# Side-chain replacements in a minibinder for a mannitol phosphotransferase component

The target is the mannitol-specific phosphotransferase enzyme IIA component from Actinomycetota.

Target sequence: MLKAYRMENVSVAEVEAISLGEQGENHVEAIARVSSMLEELGAVEPGYGDSMLARESVISTYLGHGIALPHCTYEDRRLIKRTALVLAQYPSGITWGDEDEPAYLVFGLAAVGEEHMAVMAHLAEVLDDEELCDRLSNTTDAAFVRETLSAQPE

Starting binder: MSEEKKKKLKEIEERIKKENPVVYKLVQEVKLYPIEEQIKNLEVLIKHYKGIVGKLLKEYKEVLKQ

Structure prediction before any mutation:
């Protein structure tokens, strides 16, 4: 059974690095964390985290259901070396700007062109299930997270 | 862009928000792109979303192209 194809004709980036059980207070710390993860993978140049903060201040990247998807400004896409997606999980929740609800799942995204919107749409669709979001926000099983969010091999 | 076009686009955005607040957020993301890229990104969203939300996204794209 092919299980990762959910978004036909659309590229889906795998979650390349997962850090479960993070603790922090706010989106500034979480953005620093996910940008550091992207830098460690070699996916972005230094300064990407500052761009994520700048982008967040325009229109929050909080999608709802405890999920945030920080990414860079349009102009700073030049800092992206390749497409990559990372996840930092905050089971106790963190304050996300002026949002009424905490963030529990913080995805750091580096992507350009149509991949950017395609990844955002895919995550939004998978995570529309609140019960699934609750499980992802509380799990200690990285394999479960990776499989739940992974795309089908093509 | 005329005030009539801006008002119509905002009306469609509110209808999208009522149907799917997450898709509304994605449309707000699209609006941060240059106008020519907005159309391409709306087409990506249209591939993902069907039904009422998909129809609203198509309507939004057509108004935007005018």
């Amino acid at each position: 059974m092919l299980k990762a194809y959910r978004m036909e004709n659309v590229s889906v980036a795998e979650v390349e690095a997962i850090s479960l059980g993070e603790q922090g207070e706010n989106h500034v710390e979480a953005i620093a964390r996910v940008s550091s993860m992207l830098e460690e993978l070699g996916a972005v140049e230094p300064g990407y985290g500052d761009s994520m903060l700048a982008r967040e201040s325009v229109i929050s990247t909080y999608l709802g259901h405890g999920i945030a998807l920080p990414h860079c400004t349009y102009e700073d896409r030049r800092l992206i070396k390749r497409t990559a997606l990372v996840l930092a999980q905050y089971p106790s929740g963190i304050t996300w700007g002026d949002e009424d609800e905490p963030a529990y799942l913080v995805f750091g995204l580096a992507a350009v062109g149509e991949e950017h919107m395609a990844v955002m749409a895919h995550l939004a669709e998978v995570l529309d299930d609140e019960e699934l979001c609750d499980r992802l926000s509380n799990t200690t099983d990285a394999a479960f997270v990776r499989e739940t969010l992974s795309a089908q091999p093509e | 862009m005329s005030e009539e076009k801006k008002k119509k686009l905002k009306e469609i955005e509110e209808r999208i928000k009522k149907e799917n607040p997450v898709v509304y957020k994605l449309v707000q993301e699209v609006k941060l792109y240059p106008i020519e890229e907005q159309i391409k990104n709306l087409e990506v969203l249209i591939k993902h979303y069907k039904g009422i939300v998909g129809k609203l996204l198509k309507e939004y794209k057509e108004v935007l192209k005018q």

All structures and outcomes described here were computed rather than measured.

## Trial 1: K25E

The K25E variant, built from the starting design, was plainly the weaker predicted binder and was dropped. In the binder's second helix, K25 had donated a hydrogen bond to the backbone of target Y62. Glutamate cannot donate that bond, and it found no steady partner. Hydrogen bonds gained elsewhere apparently did not compensate.

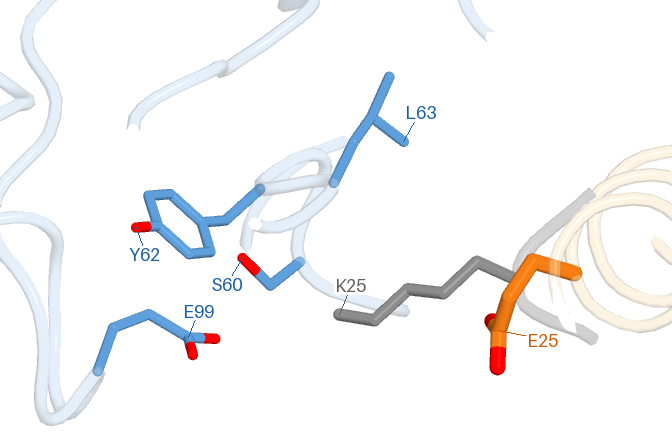
K25E near target S60, Y62, L63 and E99, with the old side chain gray, the new one orange and target residues blue. Each close-up shows one of several predicted models, with close polar atoms joined by dashes; the text counts only contacts that most of the models share.

## Trial 2: K25Q/E29H/E37M/L45Y

Predicted binding for K25Q/E29H/E37M/L45Y was far worse, so the starting design stayed. The variant had no reliable placement on the target. Binder K25, E29 and E37 had made polar bonds, including E29's salt bridge with target R55, while L45 had rested against target M117. No single replacement could be blamed.

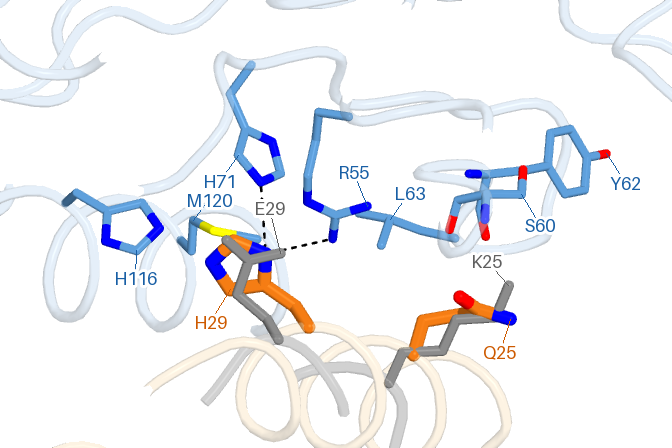
E29H and K25Q near target R55, Y62, H71 and H116.

## Trial 3: N41D/Y49F

On this prediction, N41D/Y49F strengthened binding, and the variant became the working design. In the binder's third helix, D41 lay against target M117, as asparagine had. In the following loop, Y49 had only grazed the target, whereas F49 settled against its A121 and E125. Losing the hydroxyl may have let the ring sit closer, though neither replacement was tried alone.

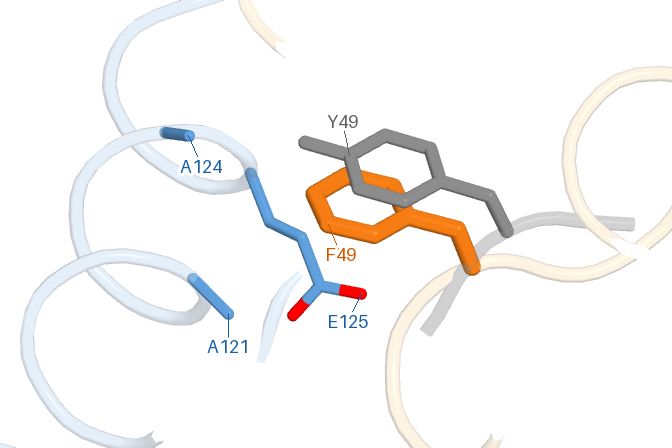
Y49F near target A121, A124 and E125.

## Trial 4: K25G

K25G produced a weaker predicted binder than the working design and was discarded. Binder K25 had been hydrogen bonding to the backbone of target S60 and Y62, which glycine could not reach. Binder L32 also lost contact with target I59. As with glutamate, the missing long hydrogen-bond donor was a likely cause.

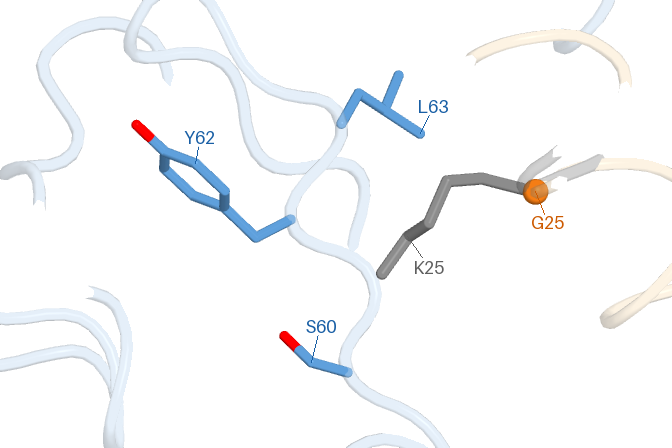
K25G near target S60, Y62 and L63.

## Trial 5: L26V/L45K

Modelled binding for L26V/L45K was far worse, and the pair was not kept. The binder's leucines had covered two target methionines, L26 on M120 and L45 on M117. The variant could not be placed with confidence. Shortening one leucine and swapping the other for a charge plausibly spoiled this hydrophobic core.

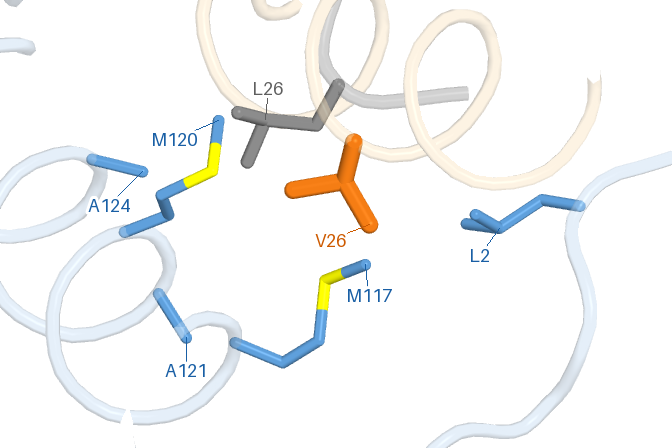
L26V near target M117, M120, A121 and A124.

## Trial 6: E29F

E29F was predicted to make binding stronger and joined the working design. Binder E29 had formed a salt bridge with target R55 and a hydrogen bond with H71. Phenylalanine gave up both, but kept touching target H71 and M120 and added I59, S60, T61 and L63. Filling this partly hydrophobic pocket with a ring seemed worth more than the polar bonds, perhaps because burying a carboxylate means stripping away its water.

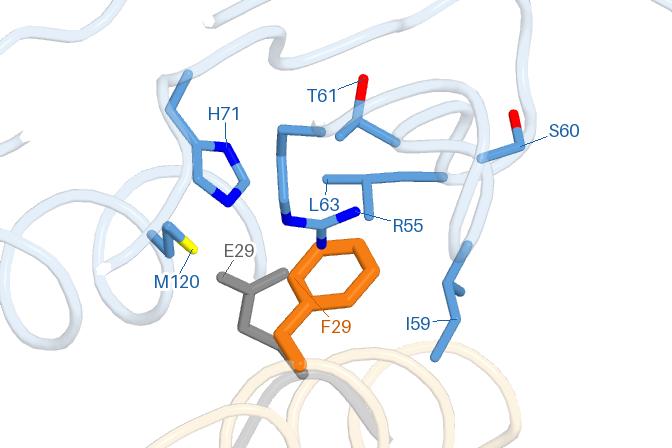
E29F among target R55, I59, S60, T61, L63, H71 and M120.

## Trial 7: V44I

The V44I variant was neither stronger nor weaker in predicted binding, so valine stayed. On the binder's third helix, V44 had touched target M117 and A118. Isoleucine kept both and reached target E114 too, but the extra methyl group brought no evident benefit.

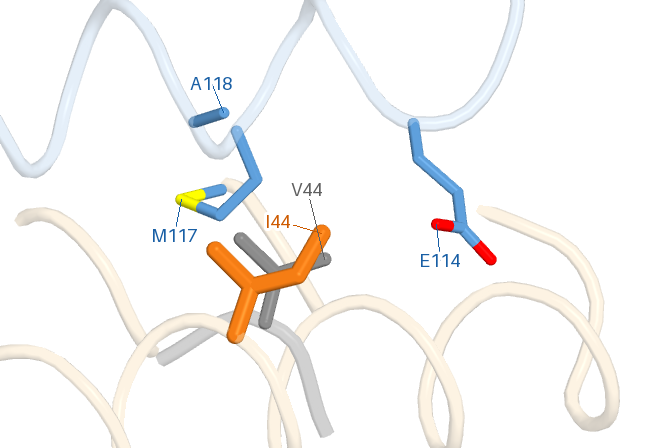
V44I near target E114, M117 and A118.

## Trial 8: Q28N/P34L

Computed binding for Q28N/P34L was far worse, and the variant, which had no dependable bound position, was dropped. Binder Q28 had merely brushed target I59, while P34, in the loop between the second and third helices, had rested on target Y74. Proline also restricts the backbone, making its loss the likelier, though unproven, cause.

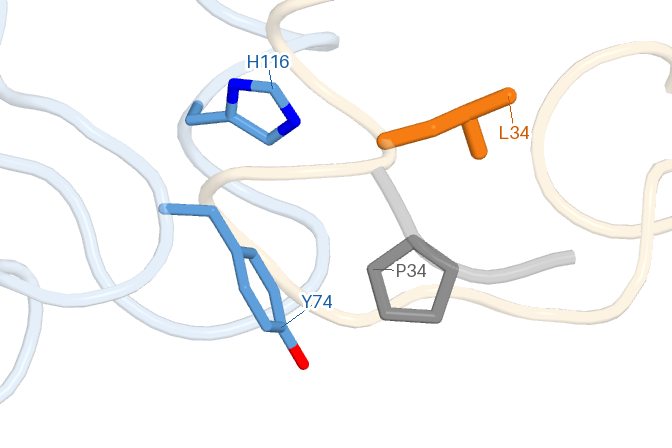
P34L near target Y74 and H116, with the variant laid onto the earlier design's pose.

## Trial 9: E37M/V44I

By prediction, E37M/V44I left binding about the same, and it was not carried forward. In the binder's third helix, M37 leaned on target Y74 as glutamate had, and I44 again reached target E114. Since V44I alone had been neutral, position 37 did not appear to need its charge.

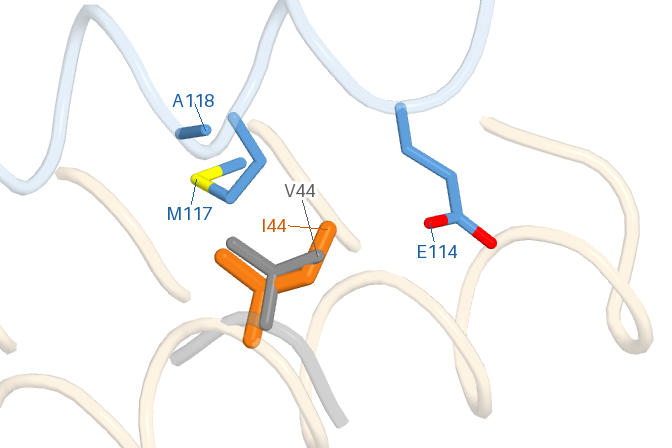
V44I near target E114, M117 and A118.

## Trial 10: F29Y

F29Y gave a binder predicted to match the working design, which kept its phenylalanine. Tyrosine retained target I59, S60, L63 and M120 and hydrogen bonded to the S60 backbone, but lost T61 and H71. Binder K25 traded its own bond to S60 for a salt bridge with target E99. These exchanges seemed to cancel, suggesting that the ring was what mattered.

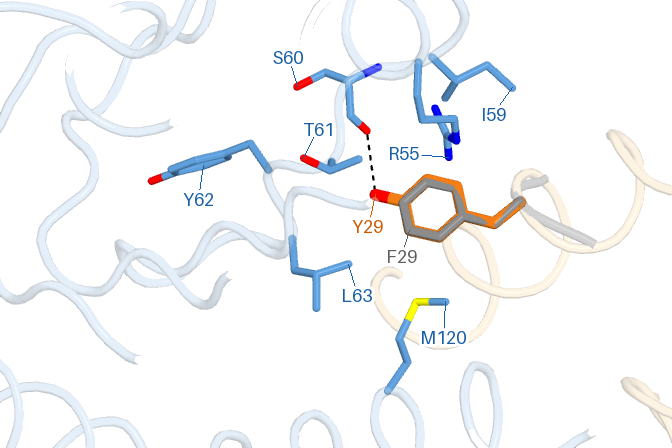
F29Y among target I59, S60, T61, L63 and M120.

## Trial 11: Y33L/V44F

Predicted binding for Y33L/V44F was worse, and neither replacement was kept. The binder's loop residue Y33 had touched target Y74 and H116, hydrogen bonding to the latter, while leucine kept only Y74. F44 added target A121, but binder F29 lost target S60 and binder V30 lost target M117. The lost ring at 33, the added bulk at 44, or both could have been responsible.

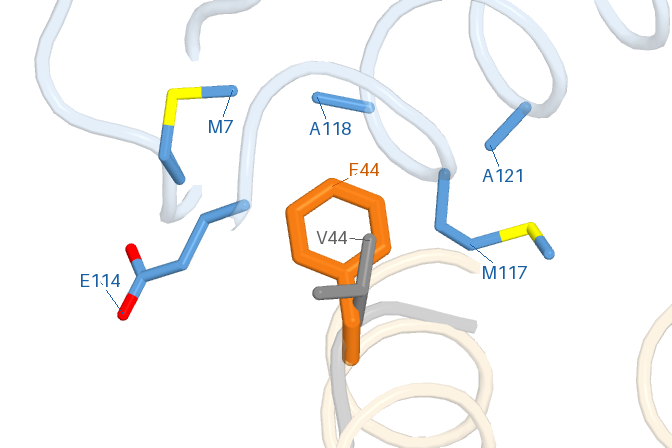
V44F near target M117, A118 and A121.

## Trial 12: L26Y/Y33Q/D41Y/K47L

L26Y/Y33Q/D41Y/K47L was expected to make binding far weaker and was discarded. Binder Y26 extended beyond target M120 to L63 and A124 and hydrogen bonded to the M120 backbone. However, binder Q33 only skimmed target Y74, and both Q33 and Y41 lost the hydrogen bonds and packing their predecessors had with target H116. Binder position 47 went from marginal contact to nothing steady. Uncovering H116 may have contributed, but the effects could not be separated.

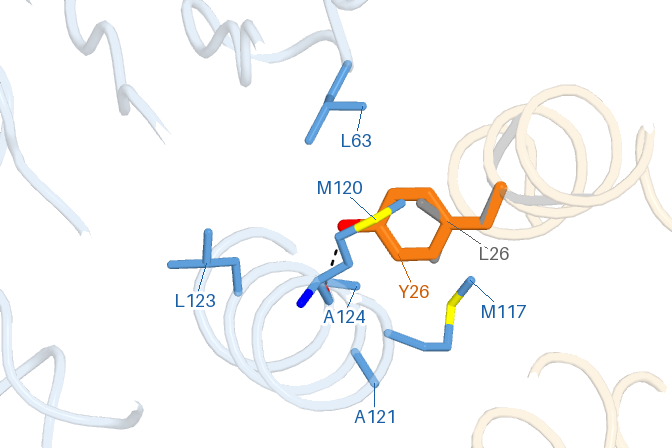
L26Y near target L63, M117, M120 and A124.

## Trial 13: L26I/Q28N

The L26I/Q28N variant was the weaker predicted binder, so the working design stood. Binder I26 kept target M120 and added M117, binder L45 gained target A121, and position 28 still only grazed target I59. These contacts did not explain the decline. Isoleucine and asparagine both favor helices less than the residues they replaced, which may have mattered in the second helix.

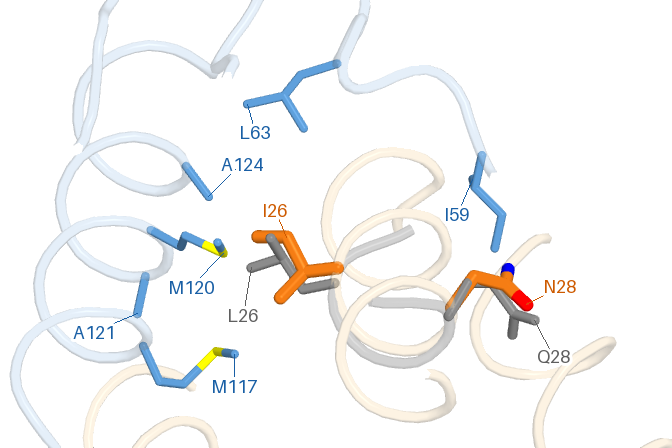
L26I and Q28N near target I59, M117 and M120.

## Trial 14: V30I/K47Y

Modelled binding for V30I/K47Y was about equivalent, and the pair was left behind. Binder I30 touched target M117 as valine had. At binder position 47, a glancing contact with target E8 became one with M7, suggesting a site too peripheral to matter much.

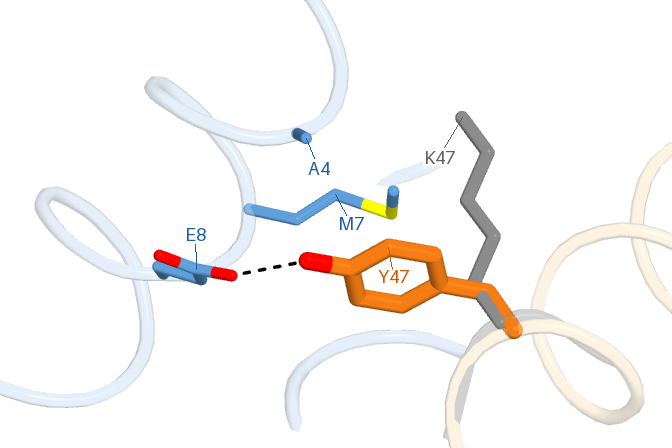
K47Y near target A4, M7 and E8.

## Trial 15: P34I

On this prediction, P34I made binding far weaker, so proline stayed. Isoleucine lost the contact with target Y74, and the binder shifted, with its V30 leaving target M117 and its L32 leaving target R55. Together with the earlier P34L variant, this suggested that proline shaped the loop in a way a hydrophobic side chain alone could not.

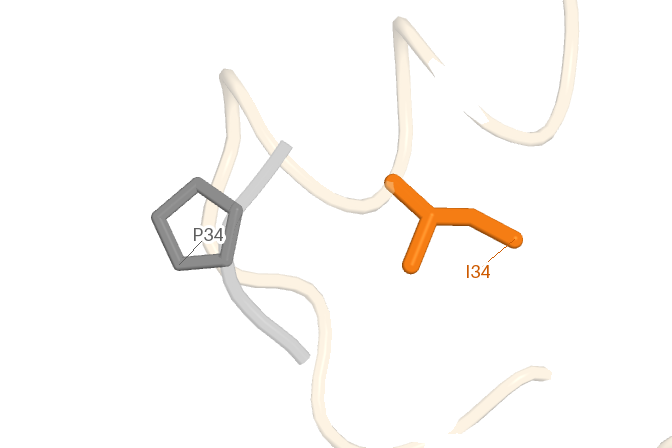
P34I, with the old binder laid onto the new pose and no target residue close enough to be drawn.

## Trial 16: V22M/V30K/Y33F/V44I

V22M/V30K/Y33F/V44I yielded a stronger predicted binder and became the working design. In the second helix, V22 had barely reached target L63 and A124, whereas the longer methionine nestled against both, plus H65 and L127. Binder K30 largely let go of target M117, while binder L26 picked it up. F33 still covered target Y74 and H116 without a hydrogen bond, and I44 again added target E114. Methionine's reach was a plausible source of the gain, but it was not tested alone.

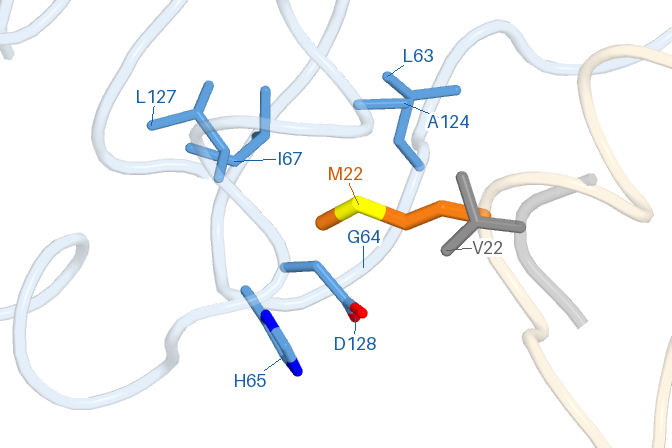
V22M among target L63, H65, A124 and L127.

## The final design

The best design carried V22M/E29F/V30K/Y33F/N41D/V44I/Y49F. It had a confidently modelled interface and was predicted to bind far better than the start.

Final binder: MSEEKKKKLKEIEERIKKENPMVYKLVQFKKLFPIEEQIKDLEILIKHFKGIVGKLLKEYKEVLKQ

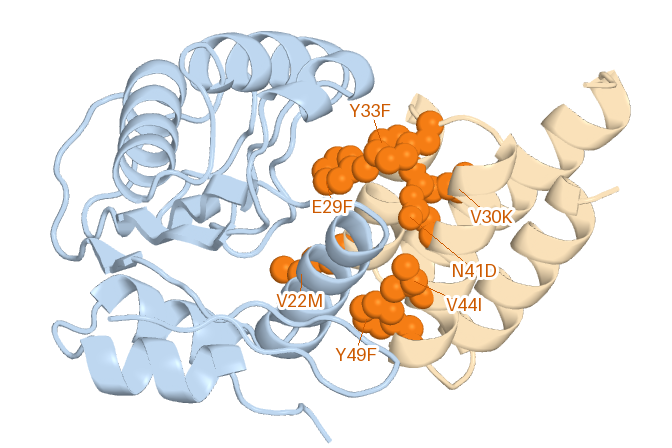
The whole final complex, with the target pale blue, the binder pale orange and side chains that differ from the start as orange spheres.

## What the predictions favor

The predictions favor hydrophobic coverage of the target helix bearing M117, M120, A121 and A124, and of the loop around I59 and L63. The clearest gain is an aromatic ring at binder position 29, either phenylalanine or tyrosine. Binder position 25 favors lysine, which donates hydrogen bonds to that loop's backbone, and position 34 favors proline against target Y74.

Evidence from combined replacements is less certain. It supports the binder's M22 reaching toward target L127, L26 and L45 over the target methionines, a ring at 33 beside target H116, and F49 against target A121. Binder position 44 accepts valine or isoleucine, while 30, 37 and 47 appear tolerant.

The changes to avoid are glutamate or glycine at binder position 25 and loss of the proline at 34. Replacing the core leucines or the ring at 33 also looks risky, and extra contacts alone do not guarantee better predicted binding.